Shaping a minibinder against a TetR-type protein

A phenylalanine on a loop between helices stands out at this site, touched by several side chains of the starting binder. It belongs to the target, an HTH tetR-type domain-containing protein from Bacillota. The binder has 72 residues and meets the site with two helices.

Target sequence: MLLFFYFAKITDERSSKSEVTILKSDEIKEAALKYFTIHGYEGASLSQIAEEVGMKKQSIYAHFKGKDDLFLQVLRDAKETELSSKLQYFSKIDSQNPEKDLYGFLQLVIDLFQKNEQLKFWLRMSFFPPVHLAKVIEKEVLDTENKVQAVLQRKFEDWIDAKVIYGDEAKTSNLAFLGVVDSIMLELVYGNDEKQLKDKLESSWKVFWRGISHQ

Starting binder: MTRREAKREFAQFQARLAELLRMLAAAGGDDPEIKAHIDFVLLRLVALDFLFELLRRANGGVDSDNDDPKRR

Predicted complex (target, then binder):
Amino acid sequence: MLLFFYFAKITDERSSKSEVTILKSDEIKEAALKYFTIHGYEGASLSQIAEEVGMKKQSIYAHFKGKDDLFLQVLRDAKETELSSKLQYFSKIDSQNPEKDLYGFLQLVIDLFQKNEQLKFWLRMSFFPPVHLAKVIEKEVLDTENKVQAVLQRKFEDWIDAKVIYGDEAKTSNLAFLGVVDSIMLELVYGNDEKQLKDKLESSWKVFWRGISHQ
Amino acid sequence: MTRREAKREFAQFQARLAELLRMLAAAGGDDPEIKAHIDFVLLRLVALDFLFELLRRANGGVDSDNDDPKRR
């Protein structure tokens, strides 16, 4: 029964021609992610990526305009994964418990960038971009950050109005919290030391939460 | 990332910072959008400075002796 259901599922997915076309483009991006992660932008080549997916270099150009186009599409997929994960988190939380909700967001950030190869790549490239793409990547990062900041601004406004946190101005609390997020992202970029990340998280959180939870 | 690559990235963000500071001055010193770009760049410069020091320690100073920036 279970094995039959599994085979039926596999067969149904393979019968879609548009799903097959998507898989070819996704195979190229998956291989590109691997090669960009291992070798960086300069060290990865379209020839290596094409060989990985069993095609000639010229066939890459049927799907992508070149190495910059492929690289940026891989990055934008990662950006959208990060953004959608963060927005989903805030859409599901109960705004009655800001301590749990804010600490949980710090844990989400850590989990996303430690456990997801796509997001590890995005994080590294956001800090160490190819020089000729640096301004494009800067814009993509700030676009994501602005959207998350706007959602957090509304959460802090609601929490202050409900008197579940202390503060005169939501902007102050939001900027302070985003400062904690930035310090965690800095540790994640150099994440060789799990103890240091844990100590930074707990220390930064403790001081921040004390600052907005009383008075 | 190699030490040479880290130096290149650092120089790039230093130049970007200088550009943004000129833009901020031209805007009268209080432009929230330009300040956000400055904060982005400053965080990367801090990260690269720390990475550069980690790379120096990991190599025990061997690459520093063979590739001293002061002699260039």
């Amino acid at each position: 029964m279970l094995l039959f259901f599994y085979f039926a599922k596999i067969t149904d997915e393979r019968s879609s021609k548009s799903e097959v076309t998507i898989l070819k483009s996704d195979e190229i991006k998956e291989a590109a992610l691997k090669y960009f992660t291992i070798h960086g932008y300069e060290g990865a080549s379209l020839s290596q990526i094409a060989e990985e997916v069993g095609m000639k270099k010229q066939s890459i150009y049927a799907h992508f305009k070149g190495k910059d186009d492929l690289f940026l599409q891989v990055l934008r997929d990662a950006k959208e994964t990060e953004l959608s994960s963060k927005l989903q988190y805030f859409s599901k939380i109960d705004s009655q418990n800001p301590e749990k909700d804010l600490y949980g967001f710090l844990q989400l950030v850590i989990d996303l960038f430690q456990k997801n190869e796509q997001l590890k790549f995005w994080l590294r490239m956001s800090f160490f971009p190819p020089v000729h793409l640096a301004k494009v990547i800067e814009k993509e990062v700030l676009d994501t950050e602005n959207k998350v900041q706007a959602v957090l601004q509304r959460k802090f406004e609601d929490w202050i109005d409900a008197k579940v946190i202390y503060g005169d101005e939501a902007k102050t609390s939001n900027l302070a919290f985003l400062g904690v997020v930035d310090s965690i992202m800095l540790e994640l970029v150099y994440g060789n030391d799990e103890k240091q990340l844990k100590d930074k998280l707990e220390s930064s959180w403790k001081v921040f939460w004390r600052g907005i939870s009383h008075q | 990332m190699t030490r040479r690559e880290a130096k290149r990235e650092f120089a790039q963000f230093q130049a970007r910072l200088a550009e943004l500071l000129r833009m901020l001055a031209a805007a009268g010193g209080d432009d929230p959008e330009i300040k956000a770009h400055i904060d982005f760049v400053l965080l990367r410069l801090v990260a690269l400075d720390f990475l550069f020091e980690l790379l120096r320690r990991a190599n025990g100073g061997v690459d520093s002796d063979n590739d001293d920036p002061k002699r260039r």

All structures and binding outcomes here are computed, with no measurements behind them. Each trial changes the binder and compares it with the reference, the best design so far.

1. Before phenylalanine 40 to leucine goes on an order sheet, does replacing this second-helix ring, which rests against the target's Glu138 and Val141, hurt binding? Yes, predicted binding suffers, and Phe40 stays. The variant has no reliable placement, but leucine may be too small to cover this patch.

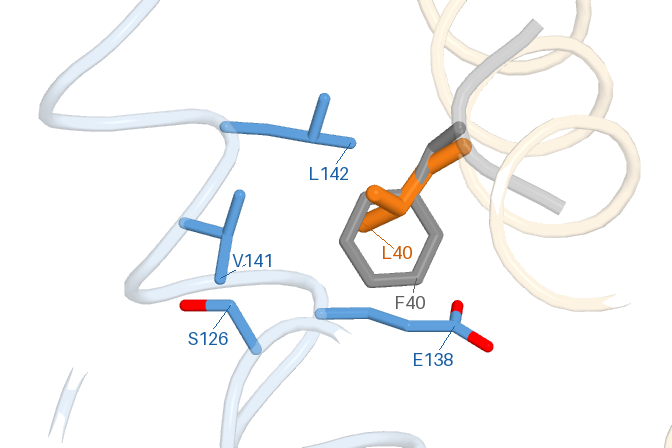
Phenylalanine 40 to leucine, with the old side chain gray, the new one orange, and target residues Ser126, Glu138, Val141 and Leu142 blue. These views use one predicted model apiece and draw its polar contacts as dashes; a bond that most other predictions lack is treated as absent in the text.

2. Judge glutamine 12 to tyrosine, where the first helix touches the target's Val131: does binding drop? No, predicted binding climbs sharply, and this variant becomes the reference. Tyr12 keeps that contact and also reaches the target's Ala134, so its broad ring probably covers these nonpolar side chains better.

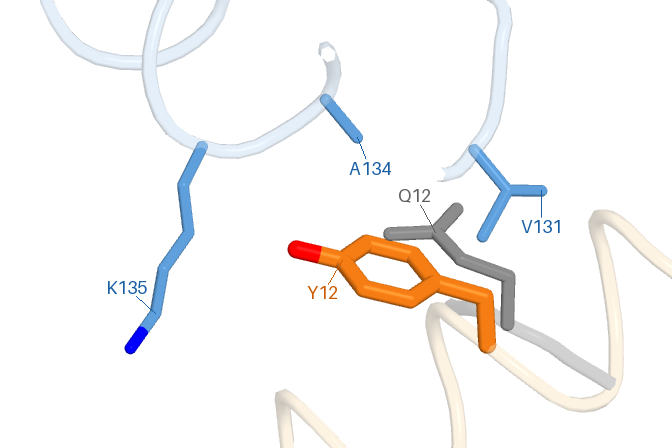
Glutamine 12 to tyrosine, beside the target's Val131, Ala134 and Lys135.

3. Would arginine 72 to valine, at a chain end with no steady target contact, compromise the binder's hold? Unlikely; the modelled hold tightens, and Val72 joins the reference. Its backbone makes a hydrogen bond to the target's Arg124. Removing a positive charge may let the tail approach that arginine.

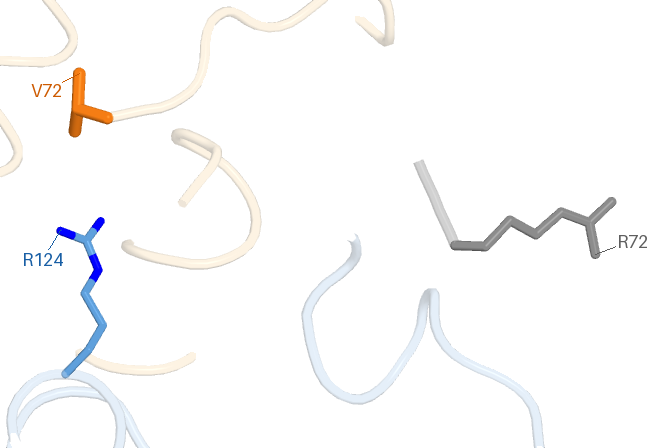
Arginine 72 to valine near the target's Arg124, with the old binder laid onto the new pose.

4. The binder's Arg44, on the second helix, hydrogen-bonds to the target's Ser126 backbone and lies against its Phe127. Would the arginine 44 to isoleucine variant outcompete the reference? No, it is predicted to lose by a wide margin. No dependable bound structure emerges, plausibly because a short, nonpolar side chain cannot supply that bond.

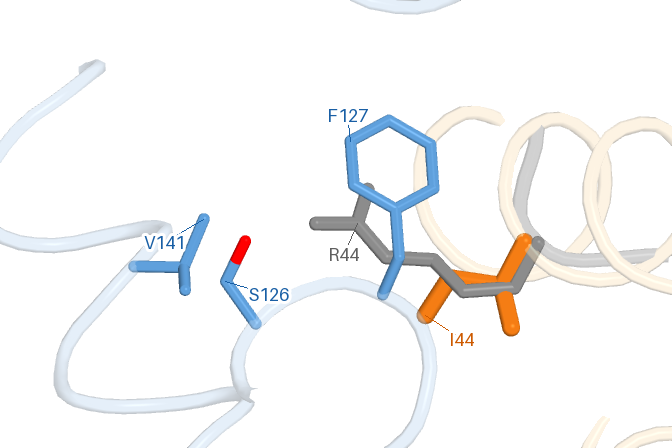
Arginine 44 to isoleucine, laid onto the earlier pose, with the target's Ser126, Phe127 and Val141.

5. The binder's Glu9, on the first helix, touches the target's Phe128 and Pro129, next to the residues that Arg44 contacts. Can glutamate 9 to valine with arginine 44 to leucine be regarded as beneficial? No, the pair is predicted to be highly detrimental and is dropped. The binder's position becomes uncertain, and this trial alone cannot divide the blame.

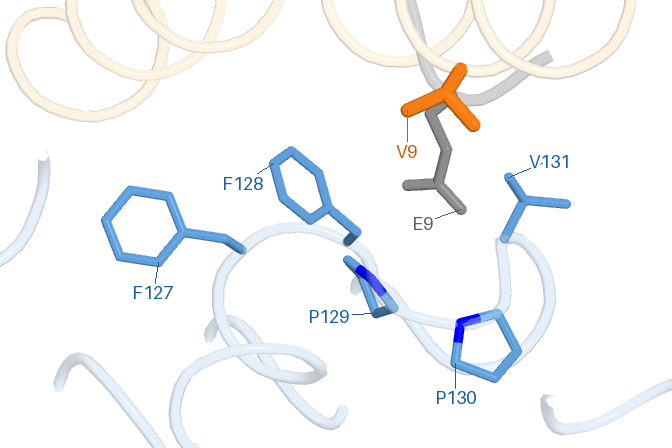
Glutamate 9 to valine, laid onto the earlier pose, with target residues Phe127 through Val131.

6. Does alanine 36 to glutamine, where the second helix just grazes the target's Leu142, weaken binding? No, predicted binding looks unaffected, and Ala36 stays. Gln36 gains a hydrogen bond to the target's Asn146, which may only repay the bonds both amides give up with water.

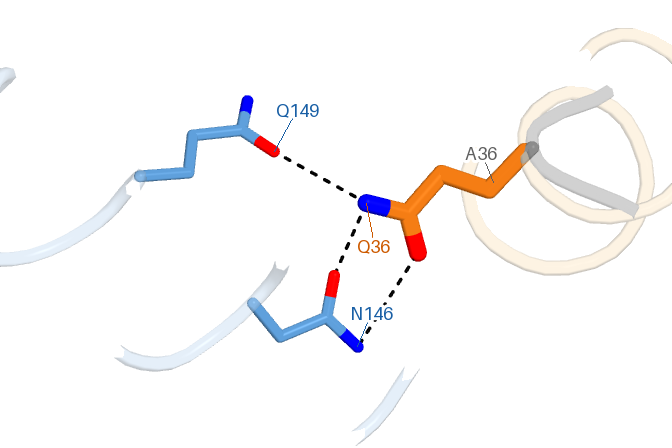
Alanine 36 to glutamine, with the target's Asn146 and Gln149.

7. Before ordering glutamate 19 to tryptophan, consider this first-helix residue's salt bridge with the target's Lys135: does the change hurt? Yes, predicted binding suffers badly, so Glu19 remains. There is no trustworthy pose to inspect, and the lost charge pairing, the added bulk or both could be responsible.

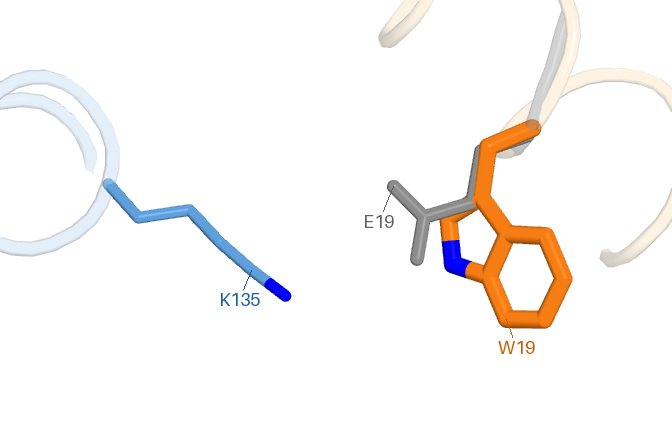
Glutamate 19 to tryptophan, laid onto the earlier pose, with the target's Lys135.

8. On the binder's first helix, Arg8 forms a salt bridge with the target's Glu42 and touches its Val131. On the second, Leu51 meets the target's Phe128 and Tyr190, with a backbone hydrogen bond to the latter. Judge arginine 8 to glutamate plus leucine 51 to isoleucine: does binding drop? No, it holds steady in the prediction, and neither change is kept. Glu8 retains Val131 and Ile51 retains Phe128, but the salt bridge goes, as do position 51's contacts with Tyr190 and a backbone bond to that tyrosine from the binder's Ala47. The binder's Glu5 no longer sits near the like-charged Glu42, which may offset the losses.

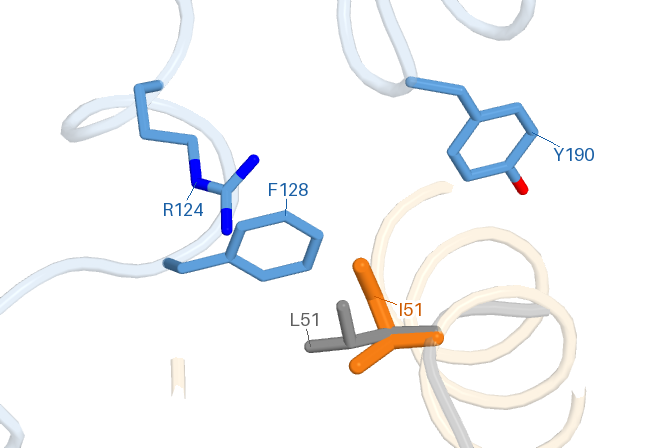
Leucine 51 to isoleucine, with the target's Arg124, Phe128 and Tyr190.

9. Would arginine 8 to methionine, replacing that same partner of the target's Glu42 and Val131, compromise the hold? Unlikely; the computed hold stays about the same, and the reference stands. Met8 only brushes Val131, and the binder's Glu5 again parts from Glu42. The salt bridge seems to bring little net benefit.

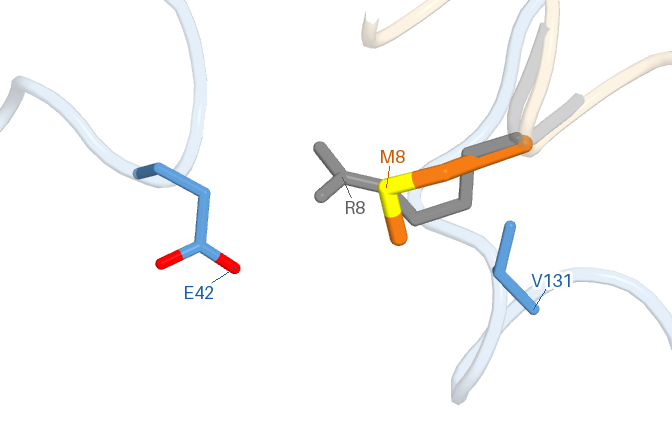
Arginine 8 to methionine, with the target's Glu42 and Val131.

10. Would arginine 44 to glutamine, a polar replacement at the contact with the target's Ser126 and Phe127, outcompete the reference? No, it is expected to lose heavily, and it cannot be placed with confidence. Glutamine can donate hydrogen bonds, so polarity alone seems insufficient without arginine's reach or its flat, charged tip.

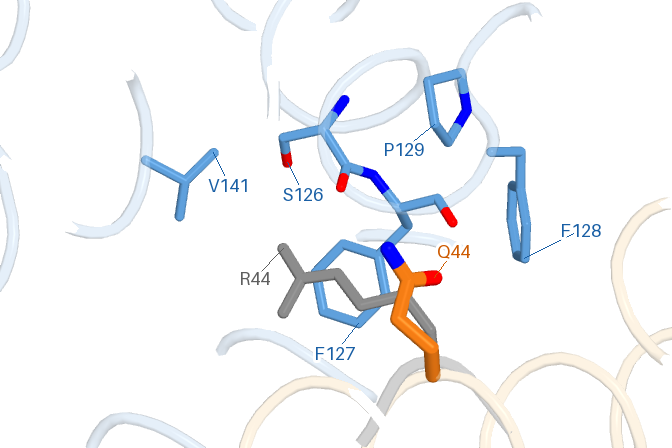
Arginine 44 to glutamine, laid onto the earlier pose, with the target's Ser126 through Pro129 and Val141.

11. Can phenylalanine 13 to valine, where the first helix leans on the target's Pro129, be considered beneficial? No, it is strongly detrimental to predicted binding, and Phe13 stays. Val13 makes no lasting target contact. The binder's Arg44 shifts its hydrogen bond from the target's Ser126 backbone to that of Phe127 and touches Pro129, while the binder's Phe40 meets Ser126. Losing the ring probably leaves a gap that this rearrangement cannot make good.

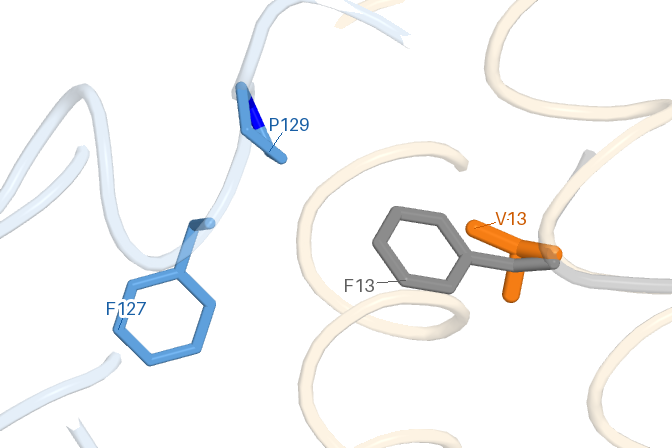
Phenylalanine 13 to valine, with the target's Phe127 and Pro129.

12. The binder's Glu9 and Leu51 both touch the target's Phe128, one also meeting its Pro129 and the other its Tyr190. Does glutamate 9 to tyrosine with leucine 51 to isoleucine weaken binding? No, it strengthens predicted binding, and both changes enter the reference. Tyr9 hydrogen-bonds to the target backbone at Phe128 and Pro129 and lies against both residues and Val131, while Ile51 touches Phe128 and Tyr190. The binder's Phe13 moves from Pro129 to Phe128, and its Glu5 and Arg8 leave the target's Glu42. Tyrosine's ring and hydroxyl plausibly suit the loop, but neither change is tested alone, so the credit belongs to the pair.

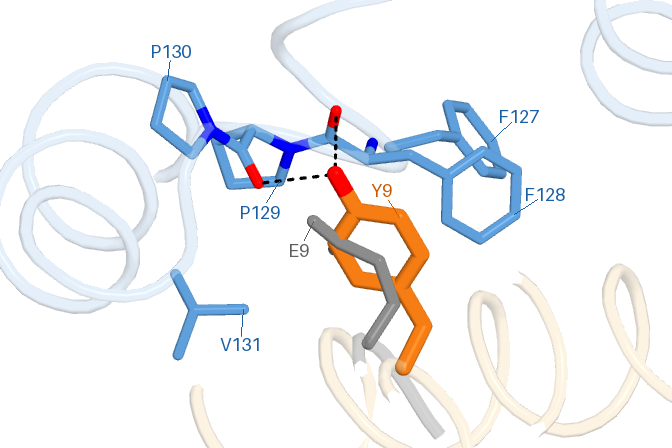
Glutamate 9 to tyrosine, with target residues Phe127 through Val131.

13. Before alanine 36 to glutamine is ordered on this new reference, does replacing that faint contact with the target's Leu142 hurt? No, the prediction is essentially neutral, and the change is left out. Gln36 again bonds to the target's Asn146, suggesting that an extra polar contact here is worth little.

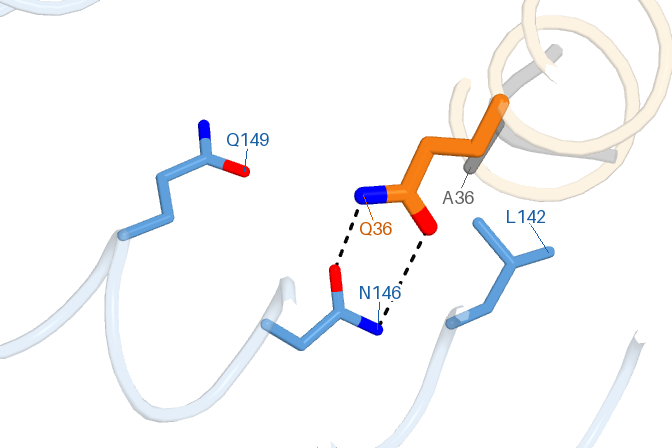
Alanine 36 to glutamine, with the target's Leu142, Asn146 and Gln149.

14. Judge arginine 44 to leucine by itself, opposite the target's Ser126 and Phe127: does binding drop? Yes, predicted binding drops steeply, and Arg44 stays. No convincing pose results; like isoleucine and glutamine, leucine probably cannot reproduce arginine's long reach to the backbone. This change could be enough to explain trial 5, though the effect of Val9 remains unknown.

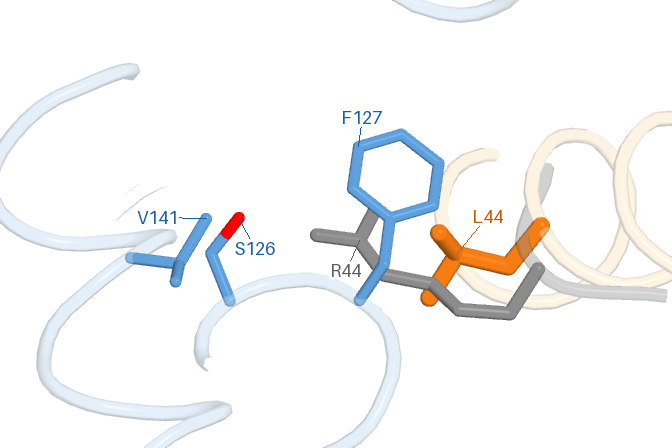
Arginine 44 to leucine, laid onto the earlier pose, with the target's Ser126, Phe127 and Val141.

15. The binder's Phe13 now rests on the target's Phe128, while its second-helix His37 hydrogen-bonds to the target's Glu138 and touches both that residue and Leu142. Would phenylalanine 13 to methionine with histidine 37 to arginine outcompete the reference? No, the variant is predicted to lose. Arg37 forms a salt bridge with Glu138 and keeps Leu142, but Met13 finds no steady partner. The binder's Tyr9 trades its bonds to the target backbone at Phe128 and Pro129 for bonding and contact at Phe127, and the binder's Arg16 stops leaning on the target's Lys135. A cost for losing the ring would fit trial 11, although Arg37 may also contribute.

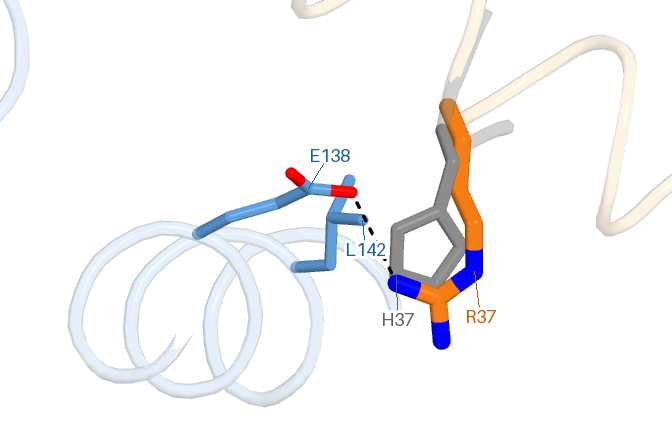
Histidine 37 to arginine, with the target's Glu138 and Leu142.

The best design overall comes from trial 12 and is predicted to bind far better than the start. It carries Tyr9, Tyr12, Ile51 and Val72, and its interface is modelled with confidence.

Final binder: MTRREAKRYFAYFQARLAELLRMLAAAGGDDPEIKAHIDFVLLRLVALDFIFELLRRANGGVDSDNDDPKRV

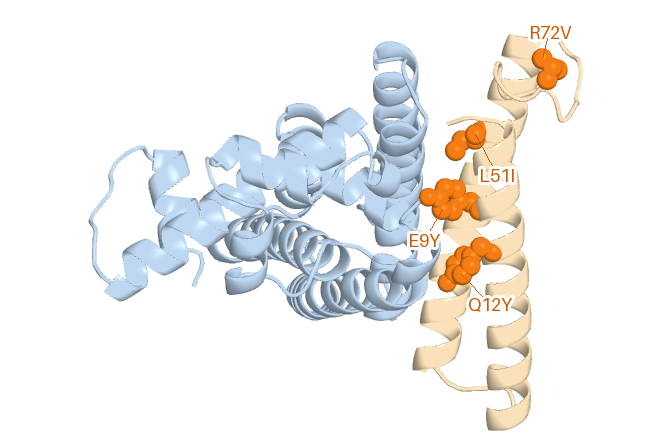
The whole final complex, with the target pale blue, the binder pale orange and the side chains that differ from the start as orange spheres.

The predictions favor a binder that surrounds the target's Phe127, Phe128 and Pro129 with rings and nonpolar side chains while hydrogen-bonding to the nearby backbone. On the binder, that means arginine at 44, phenylalanine at 13, and tyrosine at 9 together with isoleucine at 51. The binder's Leu43, Ala47, Leu48 and Phe50 complete a nonpolar face reaching to the target's Tyr190, though none is varied here.

Along the target helix from Val131 to Leu142, the predictions favor aromatic rings at binder positions 12 and 40, and glutamate at 19 opposite the target's Lys135. Valine is preferred to arginine at 72, although its contact does not persist in the final model, and positions 8 and 36 tolerate the replacements tried. The changes to avoid are shorter, uncharged residues at 44, smaller aliphatic ones at 13 or 40, and a bulky neutral ring at 19.